Biochemist: Which surface of the target does the binder cover?

Structural biologist: A helix and a neighbouring strand-and-loop region of a PadR family transcriptional regulator from Eubacteriales. Our 76-residue minibinder lays two helices against them. Every structure and effect described here is computed, not measured.

Biochemist: The target sequence is: MPKKSMENLTESMLYVLMAFHCRPMCGIEVAAFLDTLTKGRVQMGPATLYTILGKFEKEHYLQEIHVEGRKRTYRITERGELAYAQELERLRTCLADAQRLPPPAIPQPESPVTDPTPTPTHAPA

The starting binder, our first template, is: GMSEREAAAKFMKLLQELLGMLEDQGSGRLERAANTMMNIFMAAESLDEARAMIRRVARKNGLDKEFKDFERKLDQ

Predicted structure:
Amino acid sequence: MPKKSMENLTESMLYVLMAFHCRPMCGIEVAAFLDTLTKGRVQMGPATLYTILGKFEKEHYLQEIHVEGRKRTYRITERGELAYAQELERLRTCLADAQRLPPPAIPQPESPVTDPTPTPTHAPA
Amino acid sequence: GMSEREAAAKFMKLLQELLGMLEDQGSGRLERAANTMMNIFMAAESLDEARAMIRRVARKNGLDKEFKDFERKLDQ
Repeated sequence: MPKKSMENLTESMLYVLMAFHCRPMCGIEVAAFLDTLTKGRVQMGPATLYTILGKFEKEHYLQEIHVEGRKRTYRITERGELAYAQELERLRTCLADAQRLPPPAIPQPESPVTDPTPTPTHAPA
Repeated sequence: GMSEREAAAKFMKLLQELLGMLEDQGSGRLERAANTMMNIFMAAESLDEARAMIRRVARKNGLDKEFKDFERKLDQ
């Protein structure tokens, strides 16, 4: 079974946990919440969304709290909160590392077209 | 017997399993089929109608065996 437990979350998985971090929801509410939150940037098909909900229920990141017909409402669990916080910390660390990069080298006046003339003065170590 | 609510919940759980397997295969065609199947389930007037329509989608996409397994579990 190719399901993953406690490994890196996909972006879609992170955003689904983000929605449930705020309040219990059903799938339609998650989709609407994320569309509003991200101004349409995060869009996932219904199969992806409901597959994530099922995976998260199986991994105990979410717990079903109400079922009405075809509508299932979930809440995030303590295990799900931990997974969410860990992924945010992973991303925060990545961003912090990127912010410590030295500035890019000062742009050199490079030919906008190919210039085959070699310049021997570019022999730095 | 099983209430309509309980039957819909069982249908949803088994459908989530099927769709997860389809998405794990990474095919864009299968992903579109999976989205169509979920939309059918959410929109159909009855579970019998959803089942018949999803069966048709499965057949068009070469998923006869996977759908038969789904139906077997649903009928258990």

The first trial is R5Y, in the binder's first helix, where Arg5 rests against target Val67. Is it predicted to improve on the template?

Structural biologist: No, it is a large step backward. The variant has no reliable placement on the target, so its contacts are unknown. Perhaps a rigid ring cannot lie against Val67 as the flexible arginine does.

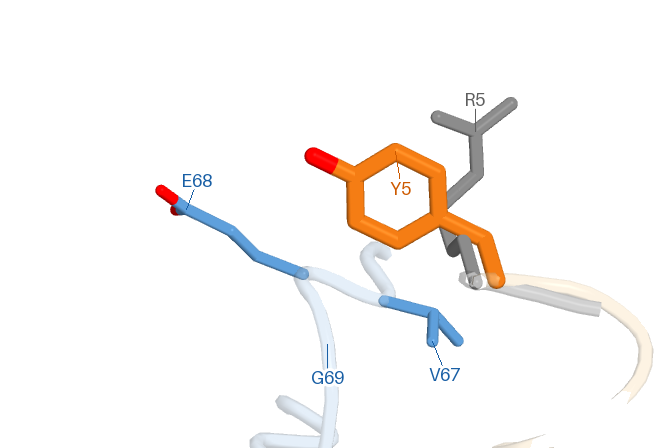
R5Y is overlaid on the template's pose, with the old side chain gray, the new one orange and target Val67, Glu68 and Gly69 blue. Throughout, dashed lines are the polar contacts of just the one model drawn; the text follows the consensus of the predictions, so the two can differ.

Biochemist: Binder Leu19, in the same helix, touches target Ala47. Tighter or looser predicted binding after L19E?

Structural biologist: Much looser, with no dependable binding arrangement predicted. Glutamate probably pays to shed water beside a methyl group that cannot compensate its charge.

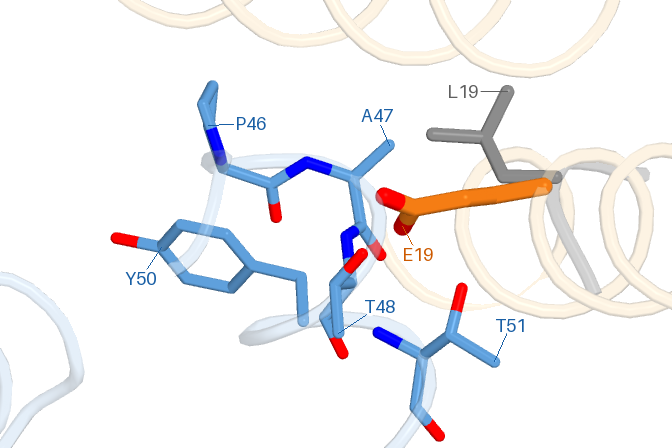
L19E is overlaid on the template's pose near target Pro46, Ala47 and Tyr50.

Biochemist: In the binder's second helix, Met38 lies against target Pro46 and Tyr50. What affinity change is expected for M38L?

Structural biologist: A decrease, and the binder's position becomes uncertain. Leucine is also hydrophobic, so I suspect its shape fits this patch poorly.

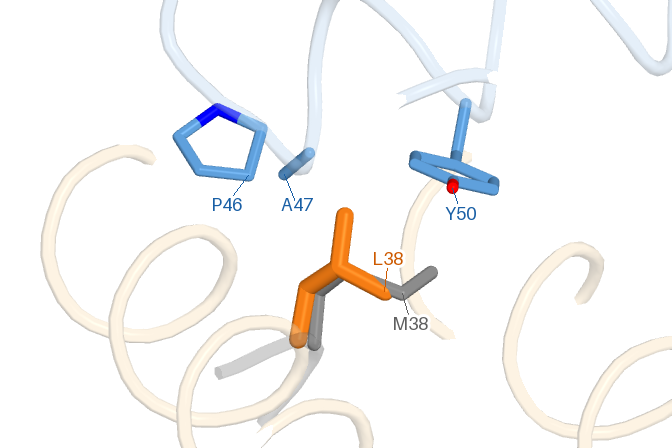
M38L is shown with target Pro46, Ala47 and Tyr50.

Biochemist: Ser46, in a binder loop, only grazes target Arg70. Would binding be better or worse after S46L?

Structural biologist: Far worse, the prediction says, and no convincing complex emerges. A small polar residue may suit this loop, where leucine could crowd its neighbours or disturb the turn.

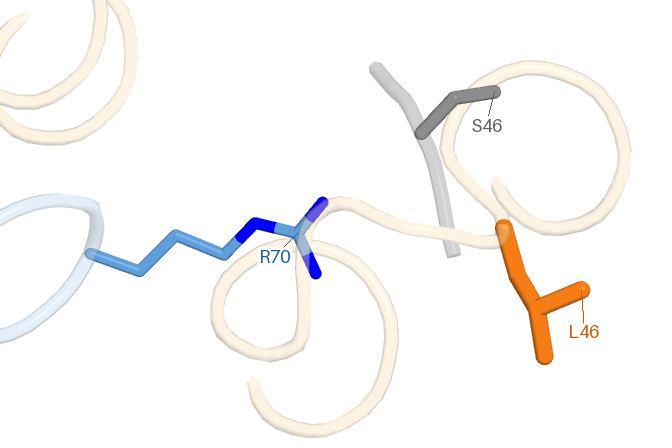
S46L is overlaid on the template's pose beside target Arg70.

Biochemist: Asn35, in the binder's second helix, touches target Gly45 and Pro46 and hydrogen-bonds to the backbone of Ala47. Is N35D a predicted improvement?

Structural biologist: No, a step backward, without a trustworthy pose. Asparagine's amide can donate a hydrogen bond, whereas aspartate only accepts and brings a charge. Either difference could matter so close to the target backbone.

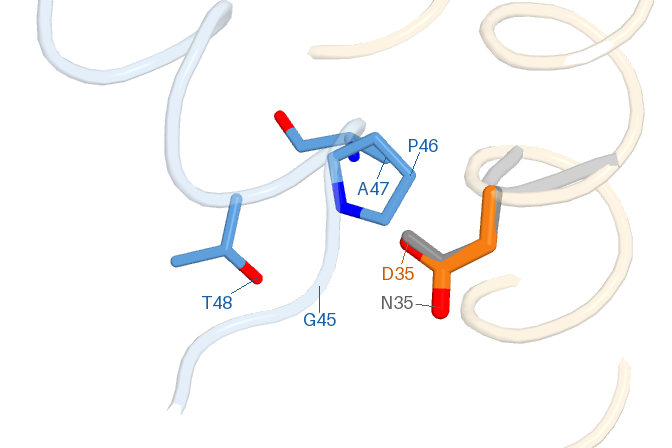
N35D is overlaid on the template's pose near target Gly45, Pro46 and Ala47.

Biochemist: Further along that helix, binder Phe41 leans on target Arg70 and hydrogen-bonds to it through its own backbone. Is modelled binding tighter or looser after F41L?

Structural biologist: Neither, really, so the template stays. The backbone bond survives, but binder residues 41 and Met42 lose their packing against Arg70. Meanwhile binder Ala8 meets target Gly69, Ala9 forms a backbone hydrogen bond with that glycine, and binder Met12 reaches Arg70. These gains may offset the losses.

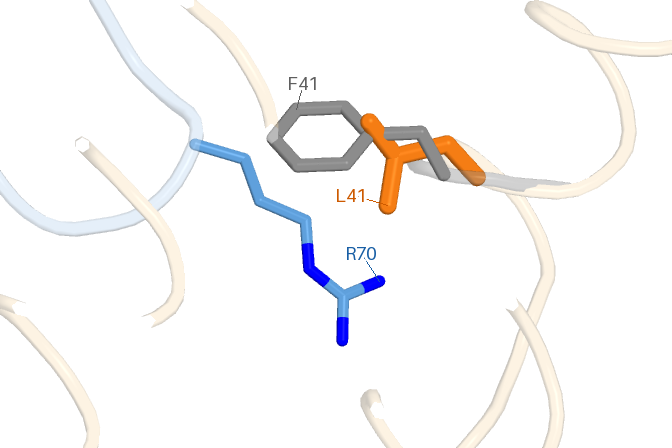
F41L is shown beside target Arg70.

Biochemist: Ala8, in the binder's first helix, has no consistent target contact. What is the expected affinity change for A8T?

Structural biologist: An increase, and this variant becomes the template. Thr8 sits against target Arg70, so its slightly larger side chain probably spans a gap that alanine leaves open.

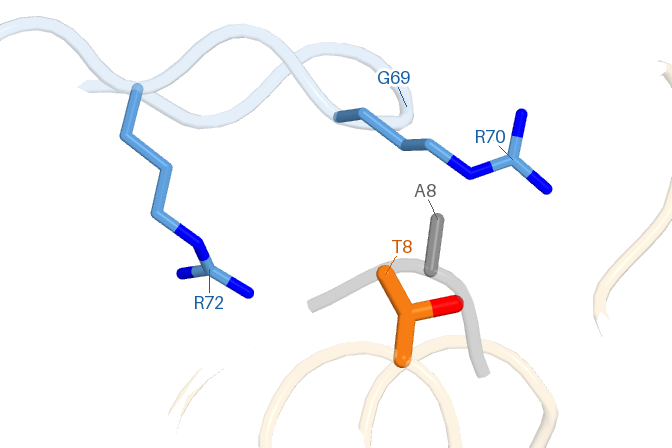
A8T is shown with target Gly69, Arg70 and Arg72.

Biochemist: Next door, binder Ala9 just brushes target Arg72. Better or worse binding after A9R?

Structural biologist: Worse, by the prediction. Arg9 forms a salt bridge with target Glu64, but also presses against Arg72, bringing two positive charges together. That repulsion may outweigh the bridge.

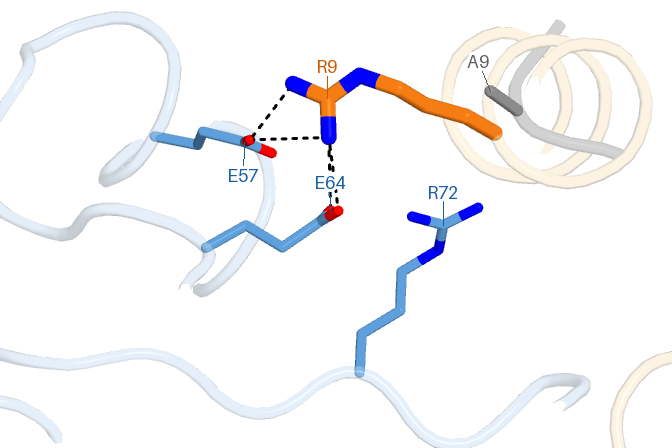
A9R is shown with target Glu57, Glu64 and Arg72.

Biochemist: Back to binder Met38, against target Pro46 and Tyr50. Is M38I predicted to improve on the template?

Structural biologist: Yes, and it is carried forward with Thr8. Ile38 keeps both contacts and adds target Ala47. Isoleucine branches nearer the backbone than leucine, which may explain their opposite outcomes, although the leucine trial used a template without Thr8.

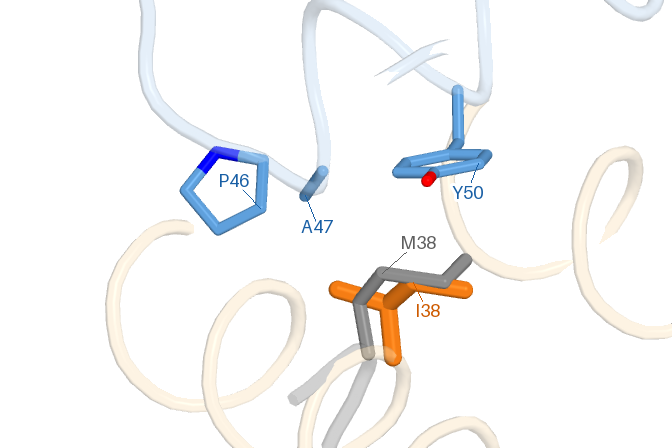
M38I is shown with target Pro46, Ala47 and Tyr50.

Biochemist: Ala34, in the binder's second helix, hardly reaches target Ala47. Tighter or looser after A34L?

Structural biologist: Predicted binding is much looser, and the binder cannot be placed with confidence. There may be too little room for leucine, either against the target or within the binder itself.

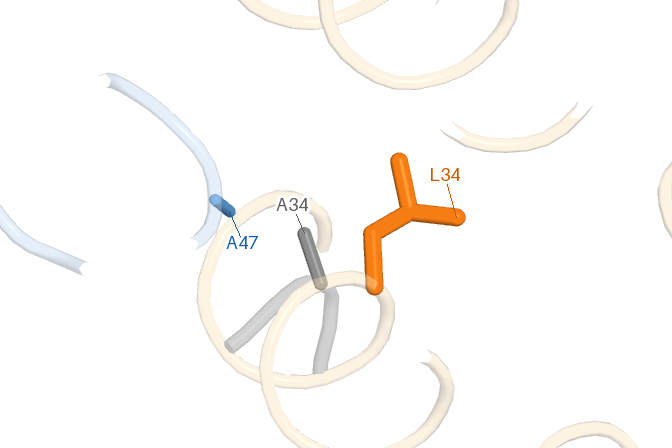
A34L is overlaid on the template's pose beside target Ala47.

Biochemist: Binder Phe41 still has its packing and backbone bond with target Arg70. What affinity change is expected from F41W?

Structural biologist: A large decrease. Yet Trp41 keeps both interactions, and binder Lys13 gains a salt bridge with target Glu57. The contacts do not explain this result.

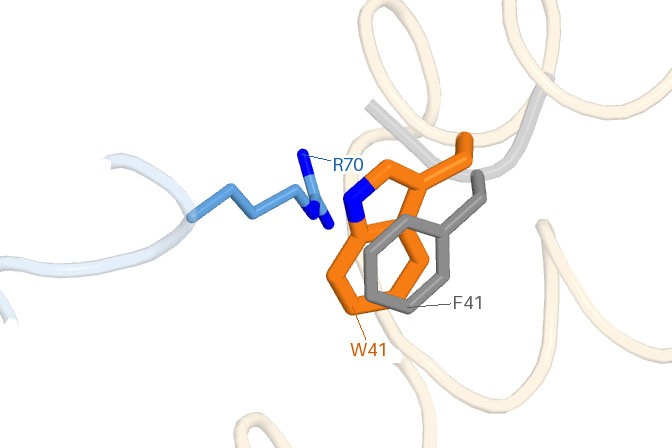
F41W is shown beside target Arg70.

Biochemist: Glu23, in the binder's first helix, touches target Thr48 and hydrogen-bonds to it. Would the binder do better or worse with E23L?

Structural biologist: It is predicted to bind better, and Leu23 joins the template. The hydrogen bond goes, but leucine nestles against both Ala47 and Thr48 of the target. Covering their methyl groups is probably worth more than a bond that requires partly burying a charge.

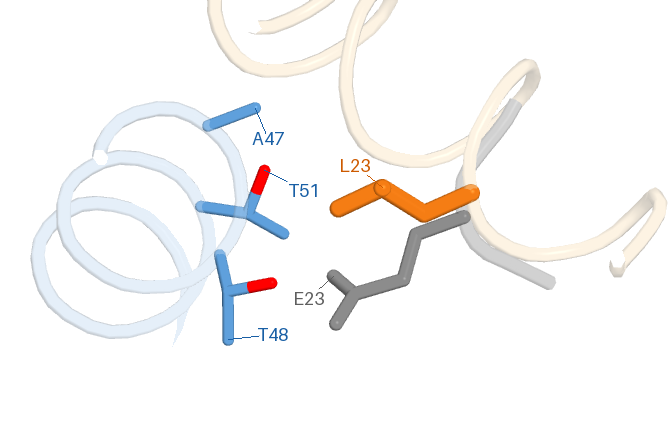
E23L is shown with target Ala47, Thr48 and Thr51.

Biochemist: On this template, binder Phe41 makes the same contacts with target Arg70. Is F41L a predicted improvement here?

Structural biologist: No, a step backward. Leu41 again keeps only the backbone bond, and binder Met12 loses contact with target Tyr50. The gains that accompanied this substitution earlier do not recur, which may be why it now has a cost.

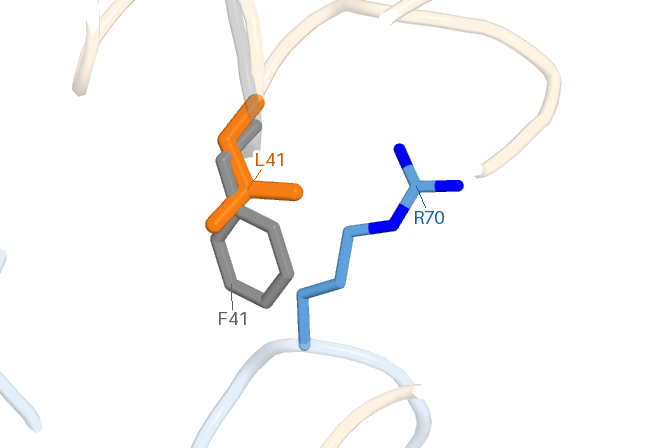
F41L is shown next to target Arg70.

Biochemist: Met12, in the binder's first helix, rests on target Tyr50. Tighter or looser predicted binding after M12I?

Structural biologist: Neither, so Met12 stays. Ile12 loses Tyr50 and only skims target Arg72, but binder Met42 now meets Tyr50, possibly making up the difference.

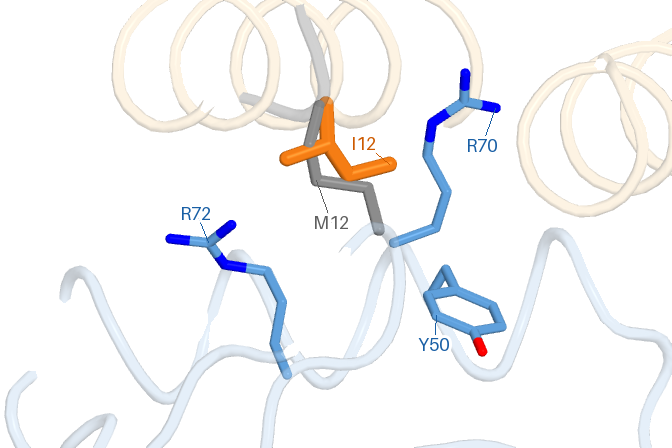
M12I is shown with target Tyr50, Arg70 and Arg72.

Biochemist: The backbone of Ala44, in the binder loop, hydrogen-bonds to target Arg70. What is the expected affinity change for A44D?

Structural biologist: None to speak of, and the template is unchanged. Asp44 trades that bond for a salt bridge with Arg70. Binder Glu45 gains a backbone bond to the same arginine, and binder Met42 touches target Tyr50. If the bridge is exposed to water, it may add little.

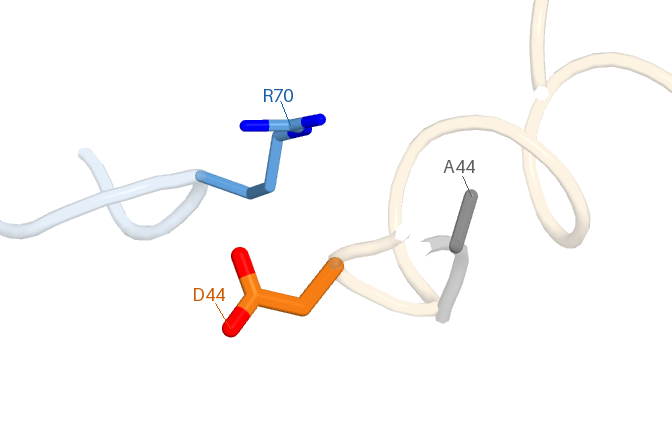
A44D is shown beside target Arg70.

Biochemist: Binder Ala34 has only that glancing contact with target Ala47. Better or worse binding after A34I?

Structural biologist: Far worse in the prediction, with no reliable pose. Leucine and isoleucine both fare badly here despite branching differently, which suggests that size is the problem.

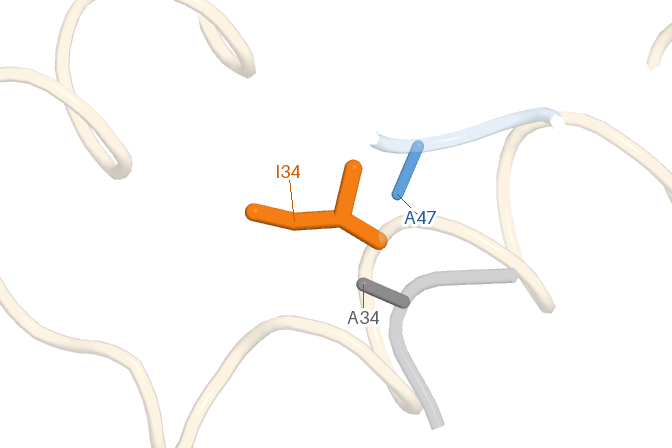
A34I is overlaid on the template's pose beside target Ala47.

Biochemist: Which design comes out best overall?

Structural biologist: The one carrying A8T, M38I and E23L. It is predicted to bind far better than the start, and its interface is modelled with confidence. Its sequence is: GMSEREATAKFMKLLQELLGMLLDQGSGRLERAANTMINIFMAAESLDEARAMIRRVARKNGLDKEFKDFERKLDQ

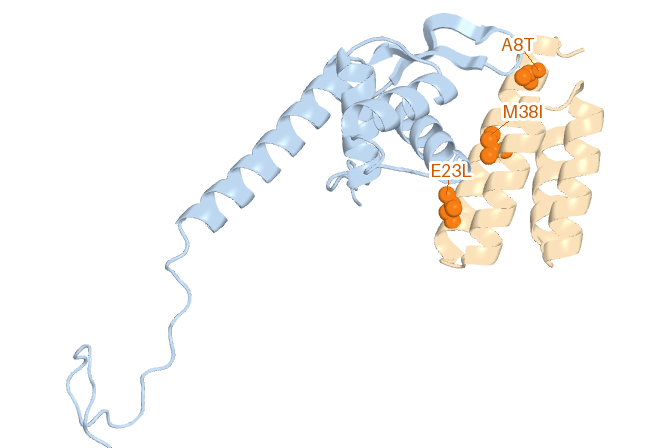
The whole final complex is shown with the target pale blue, the binder pale orange and the side chains from A8T, E23L and M38I as orange spheres.

Biochemist: So what does this target want from a binder?

Structural biologist: On the target helix, the predictions favor closely fitted hydrophobic side chains: binder Leu19 against Ala47, Leu23 against Ala47 and Thr48, and Ile38 across Pro46, Ala47 and Tyr50. Binder Met12 also covers Tyr50, though isoleucine is tolerated there. Two neutral binder amides, Asn35 and Gln16, hydrogen-bond to the target backbone at Ala47 and Tyr50 respectively.

On the target's loop and strand, they favor surrounding Arg70 with binder Thr8, Phe41 and Met42, plus backbone hydrogen bonds from Phe41 and Ala44, while binder Arg5 lies against Val67. Phenylalanine is the most dependable residue tried at 41, since leucine's effect varies with the template and tryptophan does much worse.

In the binder, the predictions argue against negative charge at 19 or 35, tyrosine at 5, leucine at 38, and arginine at 9 beside target Arg72. They also favor keeping binder positions 34 and 46 small, even though both scarcely reach the target.